Interviewer: The target is a PaaD-like protein (DUF59) from Methanosarcinaceae, involved in Fe-S cluster assembly. Its sequence is: MRGDGTIVTKEEVIEVLKTCYDPEIPINIIDLGLVYGVEVERDRVQIKMTLTMPGCPMGELIIENVKRKVEAIEGVKEAKIELVWDPPWTPERISEEAMKRITK

The starting antibody Fv is: VH: EVQLVQSGAEVKKPGESLKISCKGSGYKVTRYWIGWVRQMPGKGLEWMGMILMALSIIRYSPSFQGQVTISADKSITTAYLQWSSLKASDTAMYYCARDPNQLPPGSTAPWGQGTLVTVSS VL: DIVMTQTPLSSPVTLGQPASISCRSSQSLQQSDGTTFLSWLQQRPGQPPRLLIYKASNRASGVPDRFSGSGAGTDFTLKISRVEAEDVGVYYCMQGYEMPYTFGGGTKVEIK

Predicted complex (target, then binder):
Amino acid sequence: MRGDGTIVTKEEVIEVLKTCYDPEIPINIIDLGLVYGVEVERDRVQIKMTLTMPGCPMGELIIENVKRKVEAIEGVKEAKIELVWDPPWTPERISEEAMKRITK
Amino acid sequence: EVQLVQSGAEVKKPGESLKISCKGSGYKVTRYWIGWVRQMPGKGLEWMGMILMALSIIRYSPSFQGQVTISADKSITTAYLQWSSLKASDTAMYYCARDPNQLPPGSTAPWGQGTLVTVSS
Amino acid sequence: DIVMTQTPLSSPVTLGQPASISCRSSQSLQQSDGTTFLSWLQQRPGQPPRLLIYKASNRASGVPDRFSGSGAGTDFTLKISRVEAEDVGVYYCMQGYEMPYTFGGGTKVEIK
Repeated sequence: MRGDGTIVTKEEVIEVLKTCYDPEIPINIIDLGLVYGVEVERDRVQIKMTLTMPGCPMGELIIENVKRKVEAIEGVKEAKIELVWDPPWTPERISEEAMKRITK
Repeated sequence: EVQLVQSGAEVKKPGESLKISCKGSGYKVTRYWIGWVRQMPGKGLEWMGMILMALSIIRYSPSFQGQVTISADKSITTAYLQWSSLKASDTAMYYCARDPNQLPPGSTAPWGQGTLVTVSS
Repeated sequence: DIVMTQTPLSSPVTLGQPASISCRSSQSLQQSDGTTFLSWLQQRPGQPPRLLIYKASNRASGVPDRFSGSGAGTDFTLKISRVEAEDVGVYYCMQGYEMPYTFGGGTKVEIK
């Protein structure tokens, strides 16, 4: 709970997630389609997400950065990242707007 | 029909360059990982690396990093494997294959027919 | 790197009898969500490998139902319920849990 009595919203978490990037792809993880779900329960956030491929050595860095940035939101006590592989990620999950930027 | 079709067999001398190809068709080729696999004569399979054409992402096995170049031309749905200077030890069958890890339900991951590369003096 | 160990190295089988091939990984291939990245390939003599099983137990499209995969964690089995002449070849397991992807050494199935 924040100092004004409000709780963090899902929309606020999503805006922070848009500042998280894949280190090798200049697209944020929301536009890249890596985030499958966001749940907020008072001061706790749970994020269901995937990576572009299994076994990527940069995957831990992405997860740590997401956790750090979401926990930095006022009113968030803990962020929990659930890494999932079903359904598998494909480039079809990239937003149309982001896809336009990388293809022209 | 879902398939990967590779370029023909090559006979080369040590020190020559070579670029072999793997063309995919019958599915959205650029949206799925394509891997390269080496099979030395009489031996098993070795994963060399893979490419996702849509994003130009390339990953190498550490054993092959710096030894080969993986690339693609996504306008013709074709992946490439390239050597700048062949060695006799590069003599092998080379396959391309769709990665099964992200295989959609009810489908399969095709393998190319293989490209035999023979390097001898 | 994850080491994949296959047994037996050779499996001579009478036509119509079952065959069973074991694959053991040096660490668990199961992701935190339960997904298990283990595949089985068949390589008939003179042919490219062909995907049989993915995610430990799912048959790829076009693979006959006499092929089945099972196992979890580090121990996996490919079974052929009734070996046919066309099943002669070398069978490989492959892990896709972490890079570099690695293969077992192969098991040769042959008719005796």

Where do they meet?

Designer: Mostly on target loops: Glu24 and Ile25, Thr52 to Gly55, and Val84 to Thr90, which leads into a helix at Pro91. Antibody residues carry HC or LC for heavy or light chain, unprefixed residues are the target's, and numbering is sequential along each chain. All structures and binding effects here are computed, not measured.

Interviewer: The first variant combines HC Tyr32Lys and LC Tyr101Met. HC Tyr32 rests against Thr90, while LC Tyr101 grazes Met53 and Pro54. What happens?

Designer: The pair is predicted to weaken binding. The variant cannot be placed reliably, so its contacts are unknown. Losing either aromatic ring could be responsible.

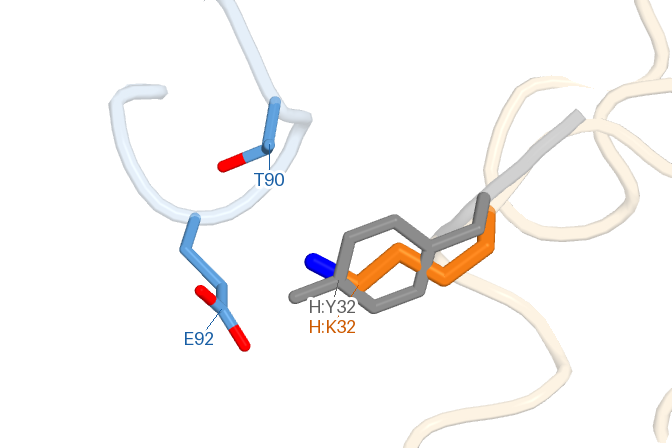
HC Tyr32Lys near target Thr90 and Glu92, with the old side chain gray, the new one orange and target residues blue. Throughout, dashed lines are the polar contacts of just the one model drawn; the text follows the consensus of the predictions, so the two can differ.

Interviewer: HC Gln102 hydrogen-bonds to the backbones of Thr52 and Trp89 and lies against Pro88. What about HC Gln102Lys?

Designer: Predicted affinity falls sharply, and no dependable complex emerges. An amide can both donate and accept hydrogen bonds, whereas lysine only donates and adds a charge, which probably suits this backbone-lined spot poorly.

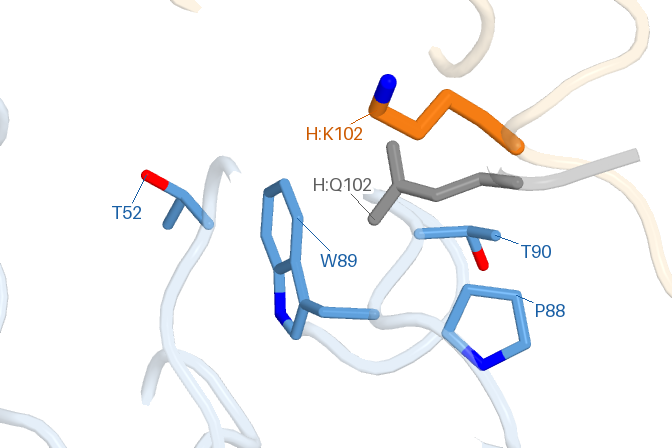
HC Gln102Lys with target Thr52, Pro88 and Trp89.

Interviewer: LC Asp33 contacts Val84 and Trp85 and hydrogen-bonds to the Trp85 backbone. LC Glu98 just brushes Gly55. How do LC Asp33Trp and LC Glu98Ala fare together?

Designer: That variant is predicted to bind far more weakly, and its position is uncertain. A bulky indole cannot accept a hydrogen bond as aspartate does, though the alanine may also contribute.

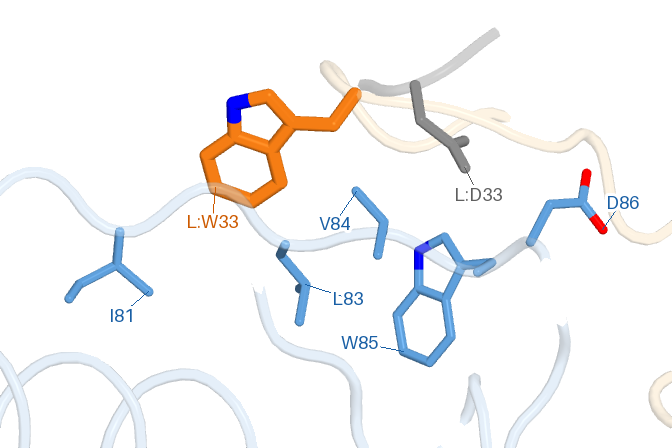
LC Asp33Trp beside target Leu83, Val84 and Trp85.

Interviewer: And HC Tyr32His with HC Leu52His? The tyrosine meets Thr90, and the leucine sits against Trp89 and Pro91.

Designer: The modelled interface deteriorates badly, leaving no trustworthy contacts. Polar histidines may be poor substitutes at these packing positions, but their effects cannot be separated.

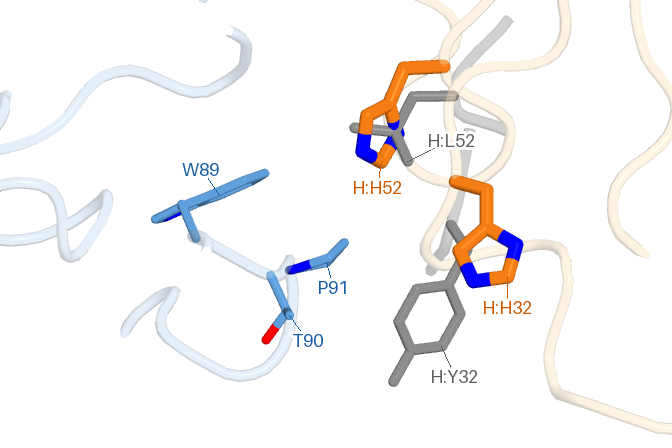
HC Leu52His and HC Tyr32His with target Trp89, Thr90 and Pro91.

Interviewer: What does LC Asp33Leu do alone, replacing the side chain bonded to the Trp85 backbone?

Designer: It is predicted to weaken binding greatly. No reliable structure results, but this single mutation shows that the position matters. Leucine is roughly aspartate's size, so the likely loss is the carboxylate and its hydrogen bond.

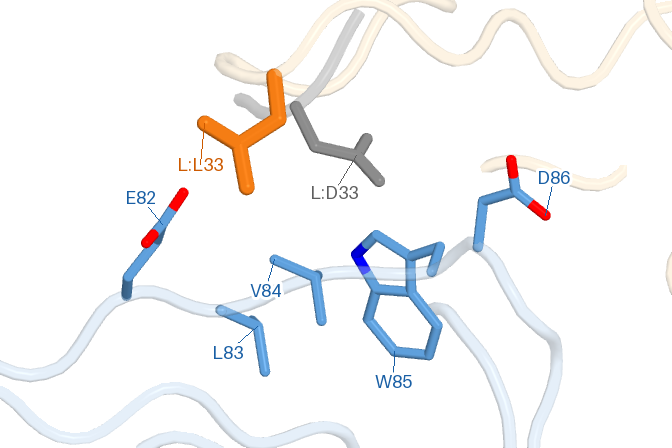
LC Asp33Leu laid onto the earlier design's pose, near target Val84 and Trp85.

Interviewer: LC Asp33Phe changes that same contact, alongside LC Tyr97Thr, where the tyrosine lightly touches Pro54 and Gly55. The result?

Designer: The predicted effect is strongly negative, with the binding geometry unresolved. Phenylalanine cannot keep the bond to Trp85 either, which may be explanation enough. The threonine's share is unknown.

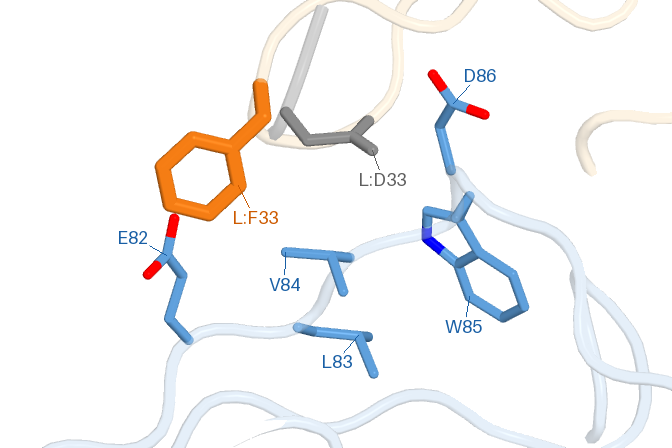
LC Asp33Phe overlaid on the earlier pose, beside target Val84 and Trp85.

Interviewer: Suppose LC Asp33Leu comes with LC Phe37Tyr and LC Glu98Leu. The aspartate holds Trp85, the phenylalanine contacts Pro54 and Trp85, and the glutamate skims Gly55.

Designer: Predicted affinity falls steeply, and the new contacts cannot be trusted. LC Asp33Leu alone produces a large drop, so we learn only that its companions do not rescue it.

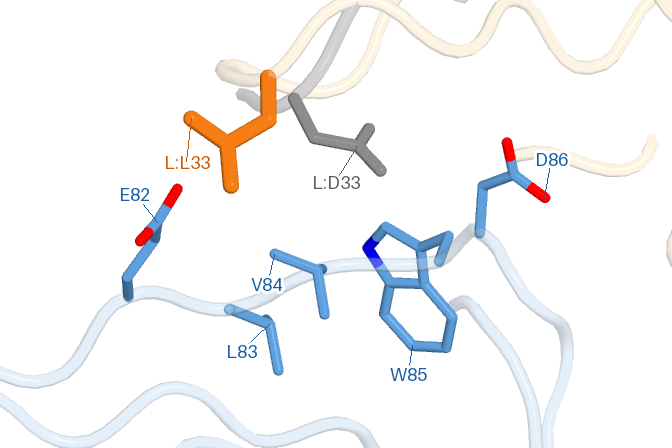
LC Asp33Leu superimposed on the earlier pose, with target Glu82 to Asp86.

Interviewer: HC Trp33 lies against Met53. What if HC Trp33Leu is paired with LC Asp33Asn, at the Trp85 contact?

Designer: This variant is predicted to bind much more weakly and has no clear placement. Asparagine keeps aspartate's shape but may accept the hydrogen bond less strongly, while leucine offers Met53 less surface. Either could be the cause.

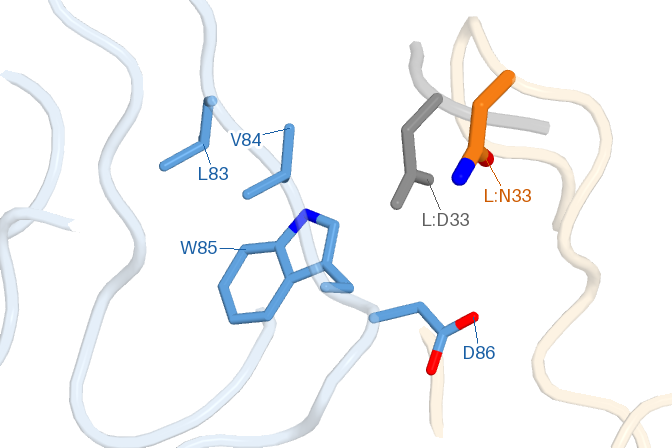
LC Asp33Asn laid onto the earlier pose, near target Val84, Trp85 and Asp86.

Interviewer: How about HC Leu52Tyr alone, where leucine meets Trp89 and Pro91?

Designer: It is predicted to weaken binding severely. Without a dependable structure I can only infer that this spot prefers a compact, nonpolar side chain, which also fits the histidine variant.

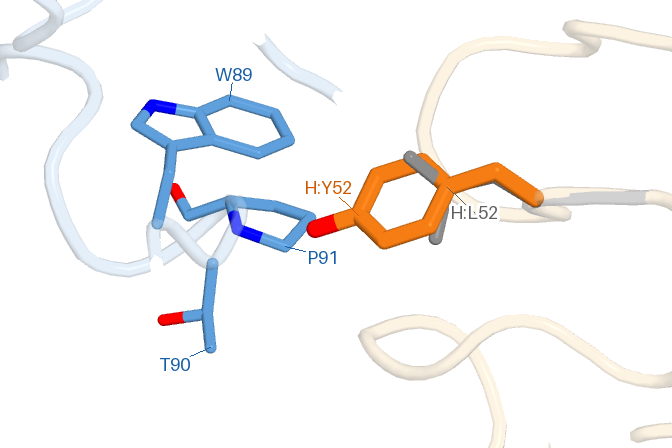
HC Leu52Tyr overlaid on the earlier pose, with target Trp89, Thr90 and Pro91.

Interviewer: Take HC Trp33Leu, HC Leu52Lys and LC Glu98Ser together. They alter the contacts with Met53, with Trp89 and Pro91, and marginally with Gly55.

Designer: The modelled interface deteriorates greatly, and no arrangement is convincing. A charge against tryptophan and proline is plausibly costly, as is less cover for Met53, but neither is isolated.

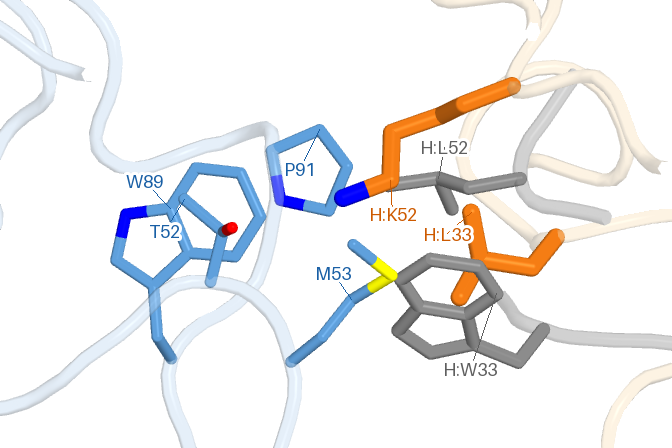
HC Leu52Lys and HC Trp33Leu with target Met53, Trp89 and Pro91.

Interviewer: HC Met50 also touches Met53. What comes of HC Met50Gly?

Designer: Predicted affinity falls, so the starting Fv remains the best design so far. The complex is uncertain, but removing the side chain probably leaves a gap beside Met53 and may loosen the antibody's backbone.

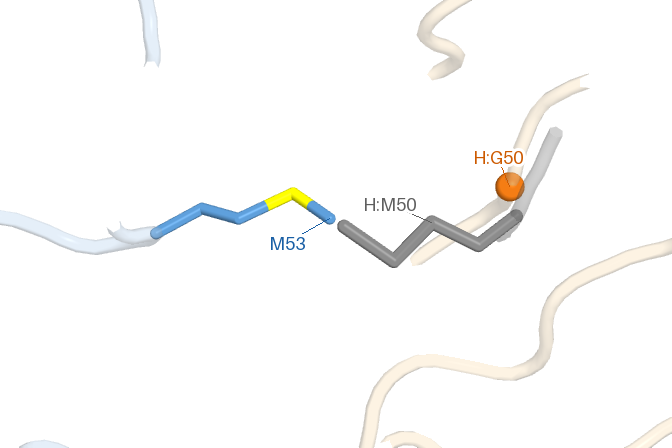
HC Met50Gly beside target Met53.

Interviewer: And HC Trp33Tyr with LC Glu98Gln? The tryptophan is against Met53, and the glutamate at the edge of Gly55.

Designer: That variant is predicted to bind far more tightly and becomes the best design so far. HC Tyr33 keeps the Met53 contact and adds a hydrogen bond to the Thr52 backbone. LC Gln98 still only grazes Gly55, while LC Tyr101 gains a hydrogen bond to the Pro54 backbone. The new bonds may help, as may removing a negative charge near an acidic target, so the credit belongs to the pair.

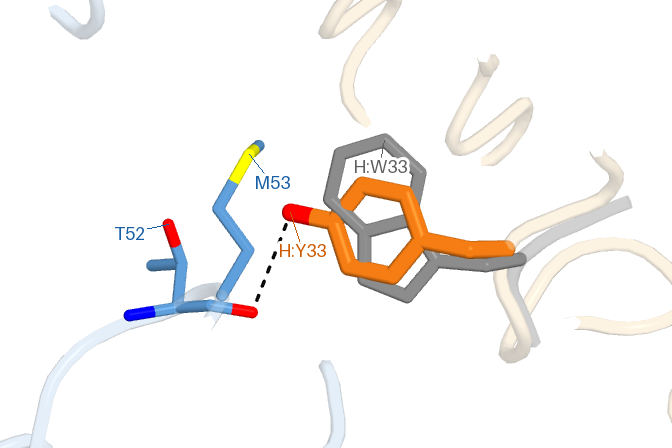
HC Trp33Tyr with target Thr52 and Met53.

Interviewer: On that background come HC Arg31Tyr, HC Gln102Asn and LC Gly96Ser. The arginine contacts Pro91 and forms a salt bridge with Glu92, the glutamine now only brushes Pro88 and Trp89, and the glycine skims Pro54. What follows?

Designer: Predicted affinity rises, and all three are carried forward. HC Tyr31 lies against Pro91 and Glu92, HC Asn102 contacts Pro88 and hydrogen-bonds to the Trp89 backbone, and LC Ser96 hardly touches Pro54. Both HC Arg31's and HC Lys28's salt bridges to Glu92 disappear, as does the LC Tyr101 bond. Ring packing on proline and the bond to Trp89 may outweigh those losses, though no mutation is isolated.

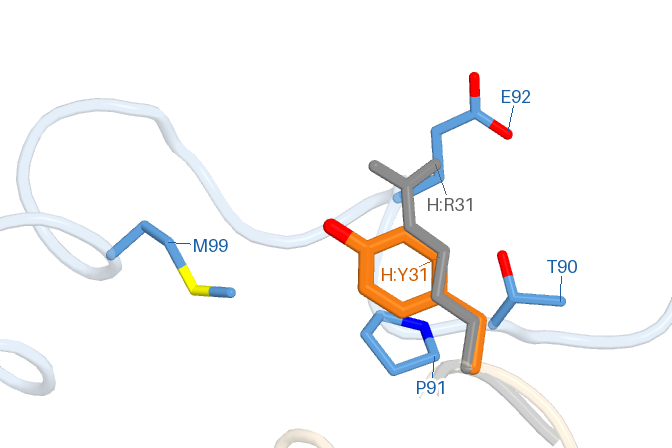
HC Arg31Tyr with target Pro91, Glu92 and Met99.

Interviewer: What about HC Tyr33Trp, HC Pro100Thr and LC Tyr97Phe? Here HC Tyr33 rests on Met53, the proline has no stable target contact, and LC Tyr97 bonds to Gly55, backbone to backbone.

Designer: Predicted binding is essentially unchanged, and these mutations are not kept. Tryptophan still meets Met53, threonine makes no lasting contact, and phenylalanine retains the backbone bond, which needs no hydroxyl. Either ring seems workable at HC position 33, a caution against crediting the earlier gain to tyrosine alone.

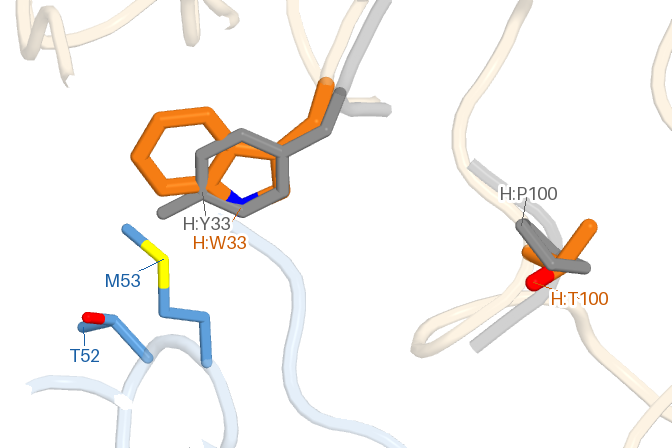
HC Tyr33Trp and HC Pro100Thr with target Thr52 and Met53.

Interviewer: HC Ala54 touches Pro91, and LC Gln31 both lies against Trp85 and hydrogen-bonds to it. How do HC Ala54Leu and LC Gln31Arg do?

Designer: Together they are predicted to weaken binding greatly. Leucine reaches Met99 and Ile102 as well as Pro91, and HC Lys28 regains its salt bridge. However, arginine touches Trp85 without the hydrogen bond, LC Thr35 loses Trp85, and HC Leu52 loses Pro91. The added contacts apparently cannot pay for disturbing the established ones.

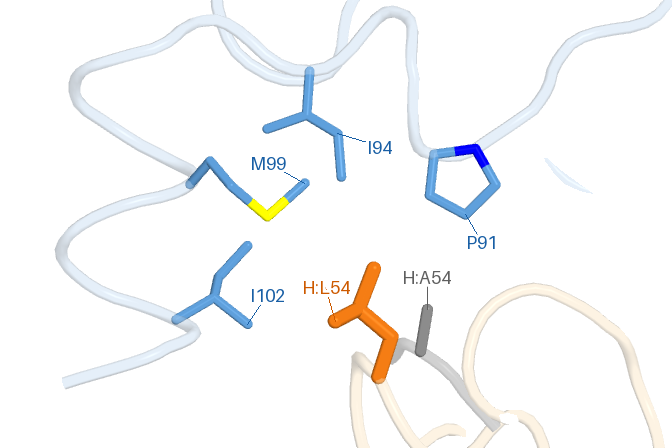
HC Ala54Leu with target Pro91, Ile94, Met99 and Ile102.

Interviewer: Consider HC Arg59Gly, LC Ser32Ile and LC Tyr97Arg. HC Arg59 forms a salt bridge with Glu24 and contacts Met53, the serine grazes Leu83, and the tyrosine has its backbone bond to Gly55.

Designer: The predicted effect is negative. Glycine loses both of arginine's contacts, isoleucine still only skims Leu83, and LC Arg97 brushes Pro54 and Gly55 without the bond. LC Thr35 also loses Trp85. The missing salt bridge is one plausible cause among several.

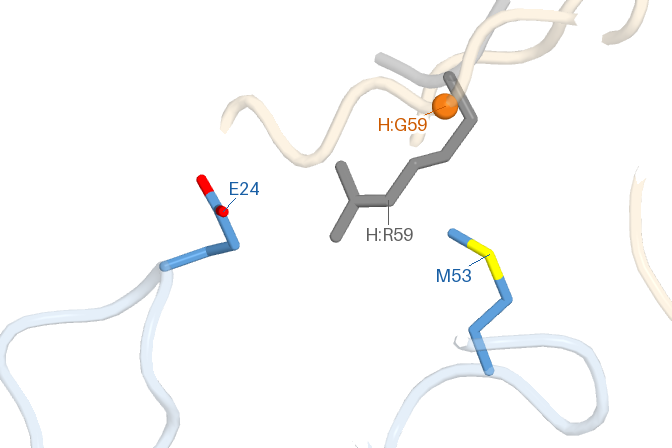
HC Arg59Gly with target Glu24 and Met53.

Interviewer: HC Asn102 contacts Pro88 and bonds to the Trp89 backbone. What does HC Asn102Gln do alone?

Designer: The modelled interface improves, so the starting glutamine is restored. It makes the same contacts, which leaves the gain unexplained, although its extra methylene might position the amide more comfortably. The earlier gain with asparagine therefore probably comes from one or both accompanying mutations.

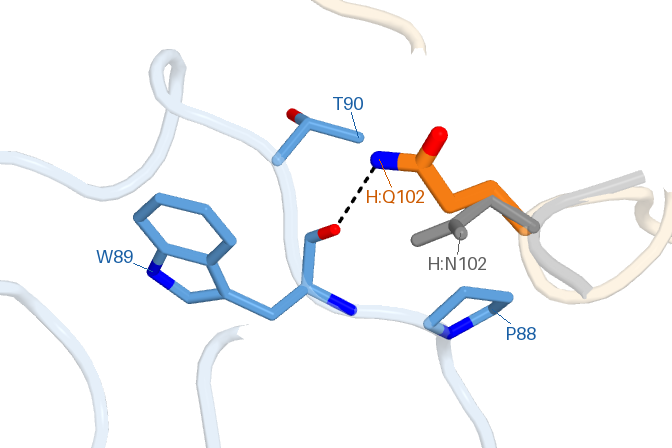
HC Asn102Gln with target Pro88, Trp89 and Thr90.

Interviewer: Which design is best overall?

Designer: That one, which is predicted to bind far more tightly than the start. It carries HC Arg31Tyr, HC Trp33Tyr, LC Gly96Ser and LC Glu98Gln, and its sequence is: VH: EVQLVQSGAEVKKPGESLKISCKGSGYKVTYYYIGWVRQMPGKGLEWMGMILMALSIIRYSPSFQGQVTISADKSITTAYLQWSSLKASDTAMYYCARDPNQLPPGSTAPWGQGTLVTVSS VL: DIVMTQTPLSSPVTLGQPASISCRSSQSLQQSDGTTFLSWLQQRPGQPPRLLIYKASNRASGVPDRFSGSGAGTDFTLKISRVEAEDVGVYYCMQSYQMPYTFGGGTKVEIK

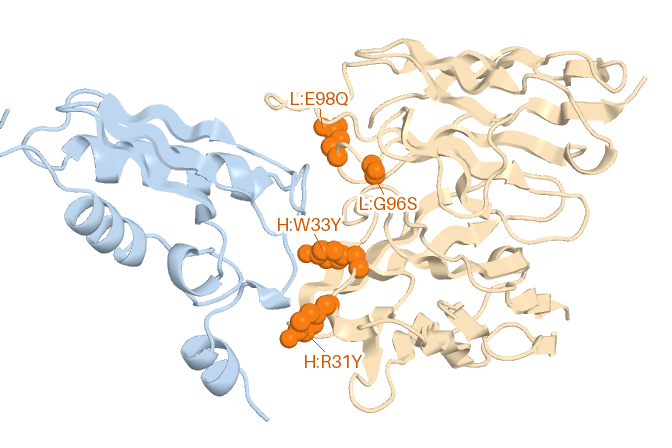
The final complex, with the target pale blue, the antibody pale orange and side chains that differ from the start as orange spheres.

Interviewer: So what does this target want from a binder?

Designer: The predictions favor polar side chains that meet its loop backbones, surrounded by closely fitted packing. Single mutations give the clearest evidence: aspartate at LC 33 for the Trp85 backbone, glutamine at HC 102 for the Trp89 backbone, leucine at HC 52 against Trp89 and Pro91, and methionine at HC 50 against Met53.

Less directly, they favor an aromatic ring at HC 33 for Met53, tyrosine at HC 31 for Pro91, glutamine at LC 31 for Trp85, arginine at HC 59 for Glu24, and perhaps neutral glutamine at LC 98. They argue against hydrophobic residues at LC 33, lysine at HC 102, bulky or polar groups at HC 52, and stripping away the side chains around Met53.